# Shaping an antibody against a Pyrobaculum iron-sulfur protein

A tryptophan in a loop marked this site on a putative iron-sulfur protein from Pyrobaculum, with a histidine beside it and several basic residues elsewhere on the same face. The binder was an antibody Fv.

Target sequence: MYRVEVLWHRCRGCPHCEEATPLFKVVETSQGPKAVVRGAKAAVVGSEELYEVLKAQNRCPSGGIVIKPLRPWIIEP

Starting design: VH: QVQLQESGPGLVAPSQSLSITCTVSGFSLTSYDVNWVRQPPGKGLEWLGMIDADGFTLYNSALKSRLSISKDNSKSQVFLKMNSLHTDDTARYYCARDYENGMDYWGQGTTVTVSS VL: DIVLTQSPASLSASVGETVTITCRASGNAYDNLAWYQQKQGKSPQLLVYYADQLADGVPSRFSGSGSGTQYSLKINSLQPDDFGSYYCQHSGLIYTFGGGTKLEIK

Folding the sequences together gives this model.
Amino acid sequence: MYRVEVLWHRCRGCPHCEEATPLFKVVETSQGPKAVVRGAKAAVVGSEELYEVLKAQNRCPSGGIVIKPLRPWIIEP
Amino acid sequence: QVQLQESGPGLVAPSQSLSITCTVSGFSLTSYDVNWVRQPPGKGLEWLGMIDADGFTLYNSALKSRLSISKDNSKSQVFLKMNSLHTDDTARYYCARDYENGMDYWGQGTTVTVSS
Amino acid sequence: DIVLTQSPASLSASVGETVTITCRASGNAYDNLAWYQQKQGKSPQLLVYYADQLADGVPSRFSGSGSGTQYSLKINSLQPDDFGSYYCQHSGLIYTFGGGTKLEIK
């Protein structure tokens, strides 16, 4: 299981991620067009979907798609 | 320790504006998103909106025209403003930290009563 | 917007019983579903996120399951401290809550 997140501060609303896989869409927001993954800024995907997410990540010109293993690793001071 | 605390006006007249401050500690507002949620007396939870770590805002579709969320990262404060209050805006208002698309830490909430 | 319908709206159960609360989404929620417990007079507490991931400090007698439009929270071996209200919540572009389930312990 992997967490996939779109970093909206990097996202320019380019069509490349939604062209790579139907897991992504570009939608209008109050701050312009932004990519979403499965209708959200972040979503969980399984191993069978990882290749499709990597295709979208590789095509993102701004490095706006982050993939990491699903873990509750929050270290607070 | 992660903590959130809401501070609001208590009693507000209809047609006026509501302003609530959420003061956070134990985490950075540049690293975590913060949600606003309300609960009318004896009723369920209603999500109002959020501000993400980068300052982007999202709002409940039905309330979007009346809501504004902002923050001051250096003061560790998140602000909720709601305009054009009605009596059915009477509720307990919470701020909550977003964690992996769940809200893992909540403030104790502040009660706002909208009454003439 | 995804609408969440919780069932049942209320139930009563005895200590030691197993109960299941369901949450139906009006469209595919993609496992972006959380469960919260709210004891009377208290703030909500996160139990489950991403449909089946148990939050830190939550007893293992709680479990989440489901996919697509159908999700469940199961509580094994009910304890007296488990009474209160339970809410599901979807994290789409906007967040939505279910209507809640009130659990009363006999």

All structures and outcomes here were computed from models of the binding interface, and none was measured. Antibody residues are labelled heavy or light and numbered sequentially along each chain. Each round made one change to the best design so far.

## Heavy CDR3

Round 1 introduced heavy p.Glu100Ile, replacing a glutamate that lay against target Arg3 and formed a salt bridge with it. The change was predicted to weaken binding and was dropped. No reliable pose emerged, but isoleucine could offer no negative charge to the arginine, which may have contributed.

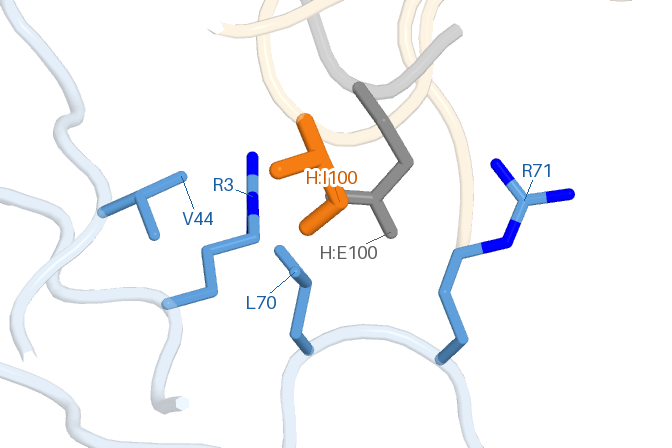
Heavy p.Glu100Ile is shown with the old side chain in gray, the new one in orange, and target Arg3, Val44, Leu70 and Arg71 in blue. Each close-up shows one of several predicted models, with close polar atoms joined by dashes; some don't hold up in repeat predictions, and the text doesn't count them.

Next door, heavy Asn101 hydrogen-bonded to the backbone of target Ala42. In round 2, heavy p.Asn101Ile was predicted to diminish binding, so asparagine stayed. The new contacts were uncertain. A plausible cost was that hydrogen bond, which a hydrocarbon side chain cannot make.

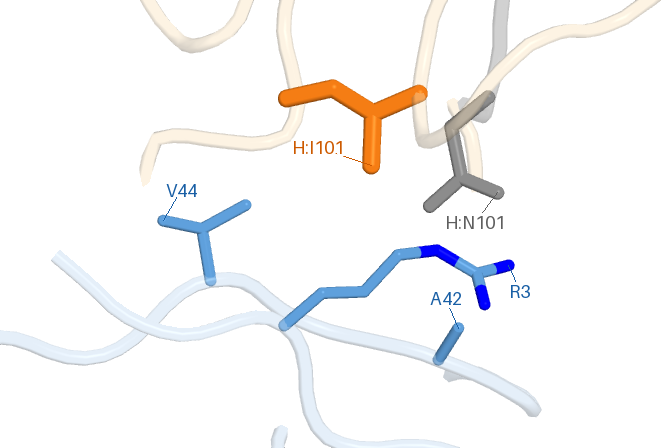
Heavy p.Asn101Ile is shown with target Arg3, Ala42 and Val44.

## The light chain loops

Round 3 tried light p.Gly92Tyr in CDR3, where the glycine only grazed target Gly39 and Ala40. This was predicted to be severely damaging and was discarded. The complex could not be modelled with confidence, though a large ring may have found no room so near the target loop.

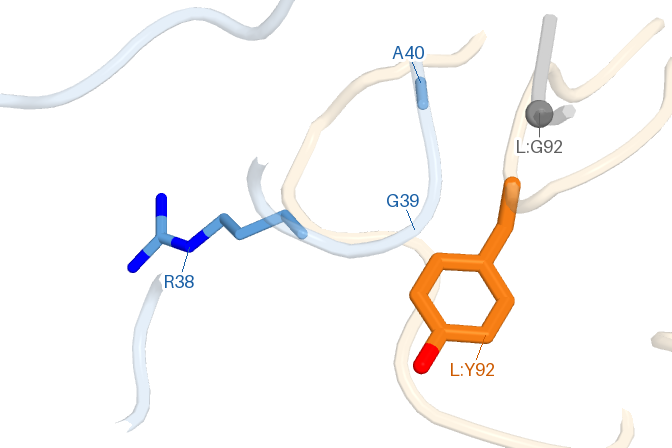
Light p.Gly92Tyr appears beside target Arg38, Gly39 and Ala40.

Light Asn32, in CDR1, made glancing contact with target Arg38, Ala40, Ala42, Ala43 and Val44. Its replacement in round 4, light p.Asn32Arg, was predicted to weaken binding and was set aside. Without a dependable structure, arginine's length and its positive charge near target Arg38 remained only suspects.

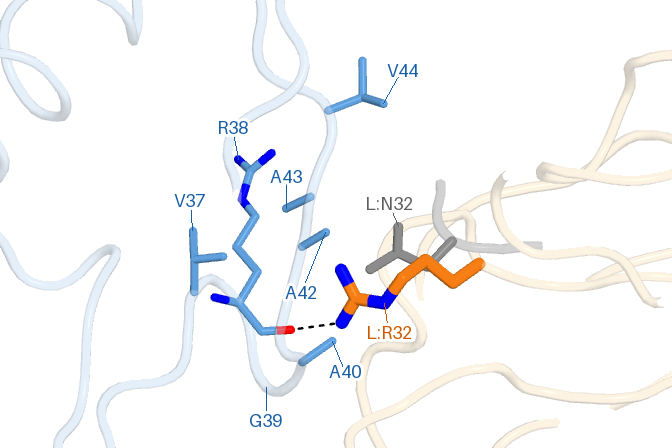
Light p.Asn32Arg is drawn with target residues including Arg38, Ala40, Ala42 and Val44.

Round 5 returned to the glycine that brushed target Gly39 and Ala40, with light p.Gly92Lys. Lysine was predicted to diminish binding and was not kept. Its placement was unresolved, but losses with two very different side chains suggested that this position needed glycine's small size or backbone flexibility.

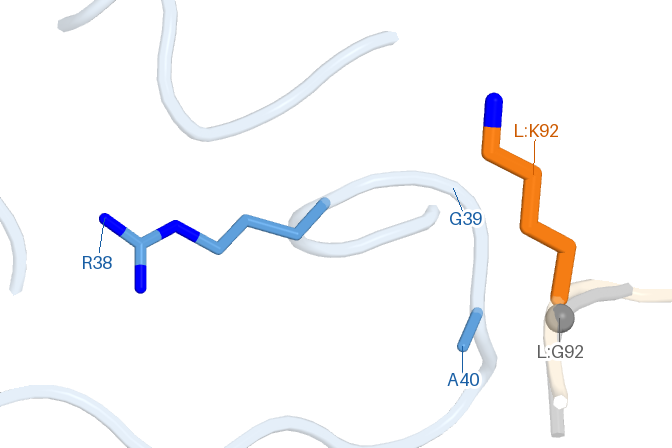
Light p.Gly92Lys appears beside target Arg38, Gly39 and Ala40.

In CDR2, light Tyr50 hydrogen-bonded to target Arg3 and rested on target Val44 and Leu70. Round 6 removed its hydroxyl through light p.Tyr50Phe. The change was predicted to be damaging, and tyrosine remained. Although no trustworthy pose resulted, the ring was conserved, so the bond to Arg3 was the likeliest loss.

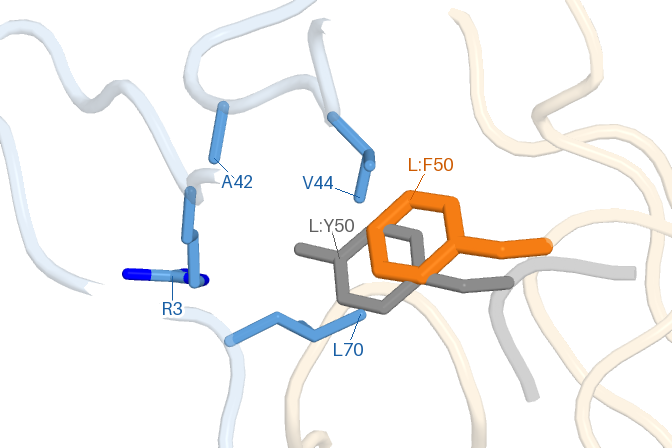
Light p.Tyr50Phe is shown with target Arg3, Ala42, Val44 and Leu70.

## The CDR2 loops of both chains

Round 7 made heavy p.Asp54Tyr, replacing an aspartate that both touched and hydrogen-bonded to target His9. It was predicted to boost binding and entered the best design so far. Tyrosine lay against His9 without the hydrogen bond, suggesting that contact between the two rings more than repaid that loss.

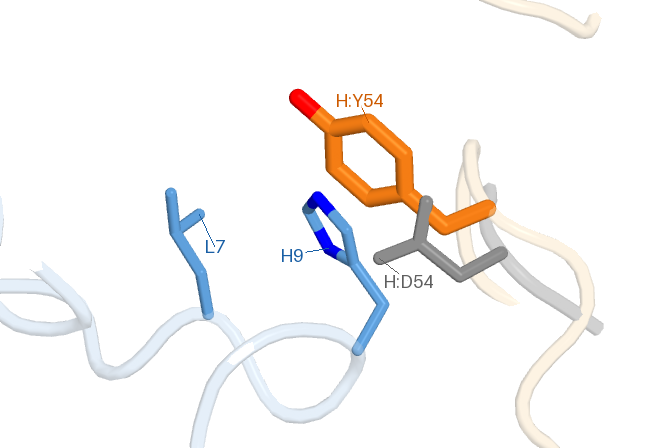
Heavy p.Asp54Tyr is shown with target Leu7 and His9.

Light Gln53 had no consistent contact with the target before round 8 tested light p.Gln53Arg. Predicted binding was about the same, and the change was left behind. The arginine reached target Leu70, while heavy Asn101 gained a hydrogen bond to target Arg3. These additions did not explain the flat result.

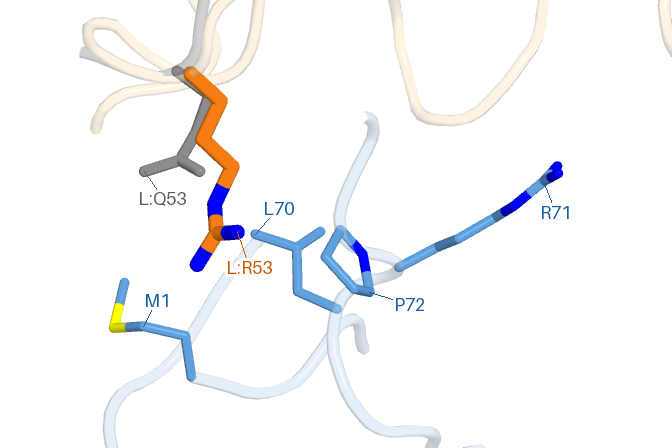
Light p.Gln53Arg is drawn with target Met1, Leu70, Arg71 and Pro72.

In round 9, heavy p.Tyr54Leu exchanged the ring lying against target His9 for a branched aliphatic side chain. This was predicted to weaken binding sharply, so tyrosine was retained. The pose was too uncertain to interpret. Hydrophobicity alone seemed insufficient beside the histidine, which may have preferred a flat ring or a polar partner.

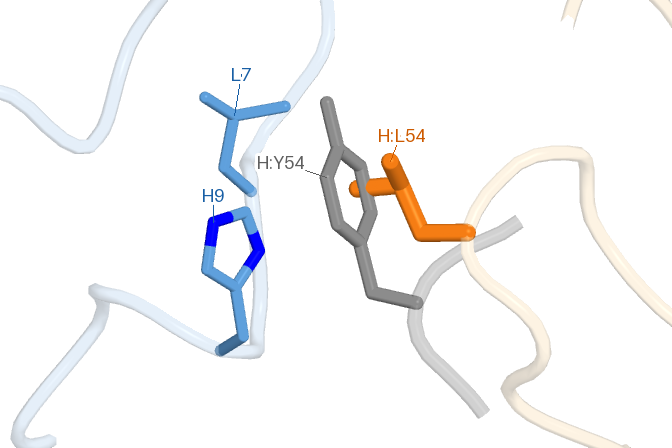
Heavy p.Tyr54Leu is shown with target Leu7 and His9.

## Around target Trp8

Light Leu93, in CDR3, leaned on target Trp8 and shared a backbone-to-backbone hydrogen bond with target Gly39. In round 10, light p.Leu93Phe was predicted to be tolerated, with no clear gain, and was not adopted. Phenylalanine kept both interactions and reached target Val27, Thr29 and Val36. Elsewhere, heavy Asp52 settled against target Lys41, and heavy Tyr54 against target Leu7. Why this wider contact brought no benefit was unclear.

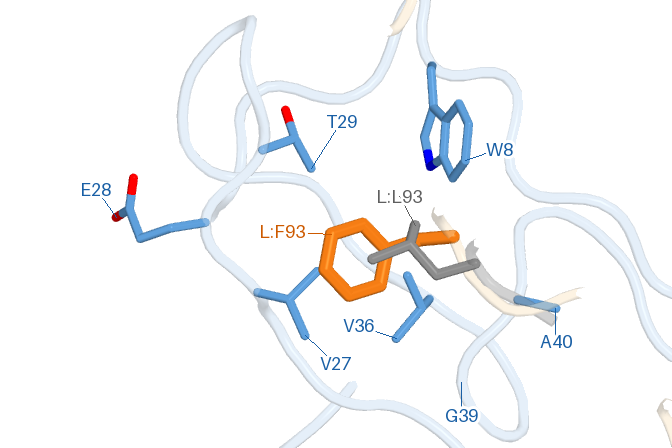
Light p.Leu93Phe appears among target residues including Trp8, Val27, Thr29 and Val36.

Round 11 shortened a CDR2 side chain that also touched target Trp8, through heavy p.Leu58Val. The change was predicted to be roughly neutral, and leucine stayed. Valine still met Trp8, which perhaps sufficed. Heavy Glu100 lost its salt bridge to target Arg3, hinting that this bridge alone did not account for round 1.

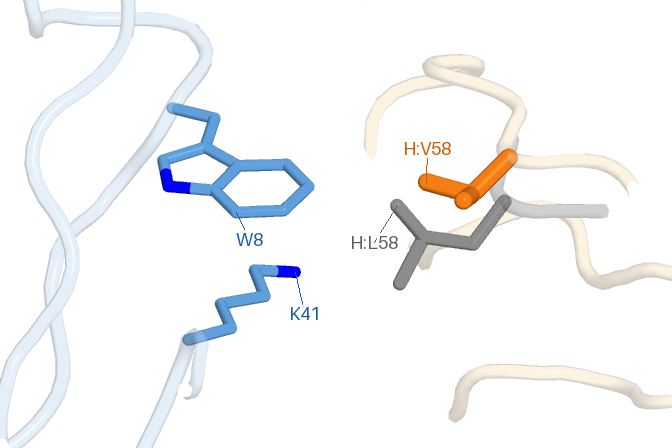
Heavy p.Leu58Val is shown with target Trp8 and Lys41.

Round 12 applied light p.Leu93Tyr to the leucine that contacted target Trp8 and bonded through its backbone to target Gly39. It was predicted to strengthen binding and was carried forward. Tyrosine preserved those interactions and added target Val27, Thr29 and Val36. Heavy Leu58 gained contact with target Thr29, while light Tyr50 lost contact with target Leu70. Because phenylalanine had reached the same residues, the hydroxyl probably made the difference. It may have suited a partly polar edge, although it showed no hydrogen bond to the target.

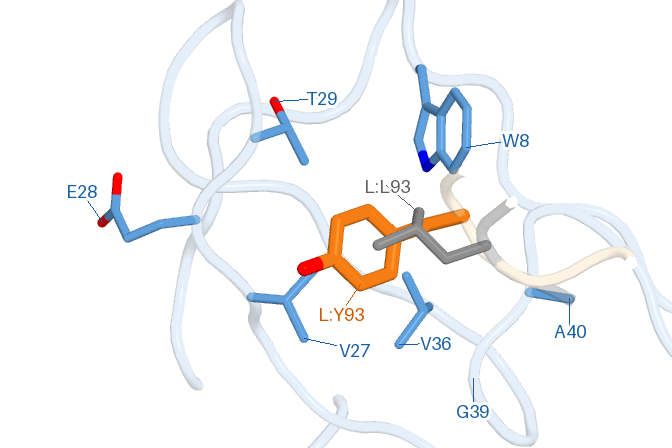
Light p.Leu93Tyr appears among target residues including Trp8, Val27, Thr29 and Val36.

## Light CDR1 and heavy CDR2

Light Tyr30 lay against target Arg38, and round 13 placed a negative charge there with light p.Tyr30Asp. This was predicted to leave binding essentially unchanged, so tyrosine was kept. Aspartate still touched Arg38 but formed no salt bridge, apparently trading one adequate contact for another.

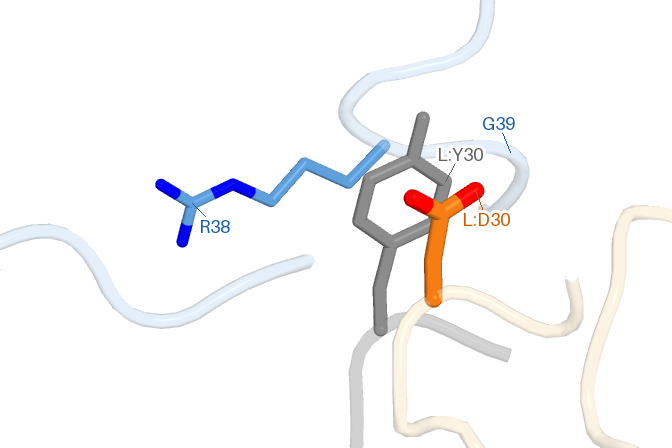
Light p.Tyr30Asp is drawn with target Arg38 and Gly39.

Round 14 tested heavy p.Phe56Glu, removing a ring that by then contacted target Trp8, His9, Gln31 and Lys34. The change was predicted to diminish binding and was rejected. Glutamate retained only Trp8 and His9, and heavy Leu58 lost target Thr29. The broad aromatic surface probably served this spot better than a charge, even with a lysine nearby.

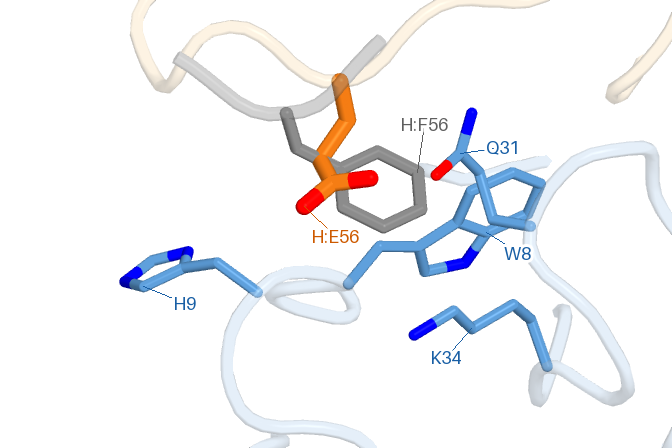
Heavy p.Phe56Glu is shown with target Trp8, His9, Gln31 and Lys34.

In round 15, light p.Asn32Gln lengthened an amide side chain that only skimmed target Arg38, Ala40 and Ala42. It was predicted to be advantageous and joined the best design so far. Glutamine hydrogen-bonded to the backbone of Arg38. One extra methylene likely supplied the reach, without the bulk and charge of the arginine tried earlier.

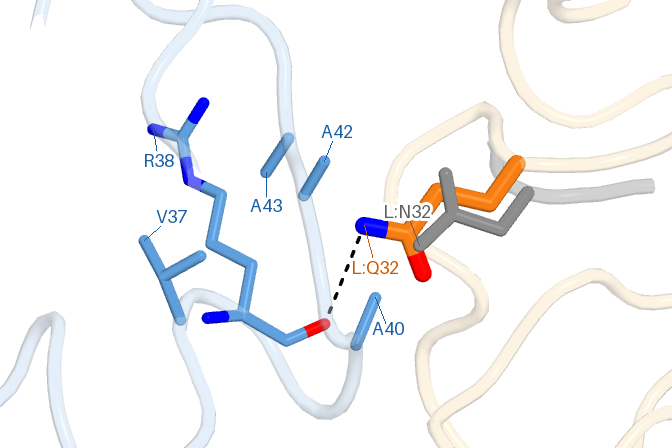
Light p.Asn32Gln is drawn with target Val37, Arg38, Ala40, Ala42 and Ala43.

## The whole interface

The best design overall combined heavy p.Asp54Tyr with light p.Asn32Gln/p.Leu93Tyr. Together, these changes were predicted to strengthen binding greatly over the start, though confidence in the modelled interface was only moderate.

Final design: VH: QVQLQESGPGLVAPSQSLSITCTVSGFSLTSYDVNWVRQPPGKGLEWLGMIDAYGFTLYNSALKSRLSISKDNSKSQVFLKMNSLHTDDTARYYCARDYENGMDYWGQGTTVTVSS VL: DIVLTQSPASLSASVGETVTITCRASGNAYDQLAWYQQKQGKSPQLLVYYADQLADGVPSRFSGSGSGTQYSLKINSLQPDDFGSYYCQHSGYIYTFGGGTKLEIK

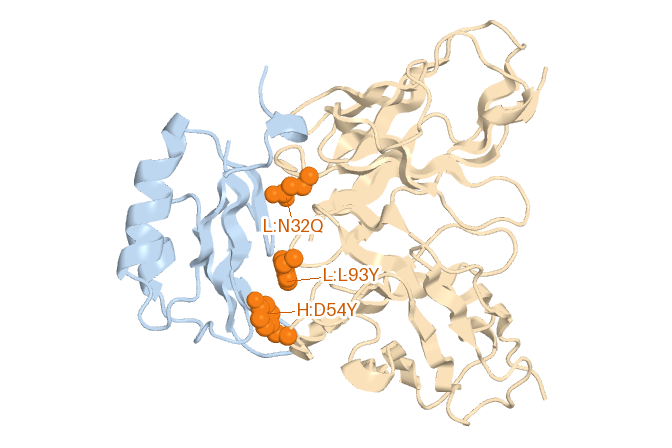
The final complex shows the target in pale blue and the binder in pale orange, with heavy Tyr54, light Gln32 and light Tyr93 as orange spheres.

The predictions favored aromatic side chains around target Trp8 and His9: tyrosine at heavy 54, phenylalanine at heavy 56 and tyrosine at light 93. They also favored well-placed polar groups, with the amides of light Gln32 and heavy Asn101 bonding to the target backbone, and both heavy Asn101 and light Tyr50 bonding to target Arg3. Heavy Asp52 paired with target Lys41, and heavy Thr57 and Tyr59 bonded to target Gln31 and Ser30, but these positions were never varied. Glutamate was preferred to isoleucine at heavy 100, although its salt bridge was absent from the final model.

Light 30, light 53 and heavy 58 each tolerated the one alternative tried. The predictions disfavored large side chains at light 92, arginine at light 32, phenylalanine at light 50, glutamate at heavy 56, and branched aliphatic replacements at heavy 54, 100 and 101.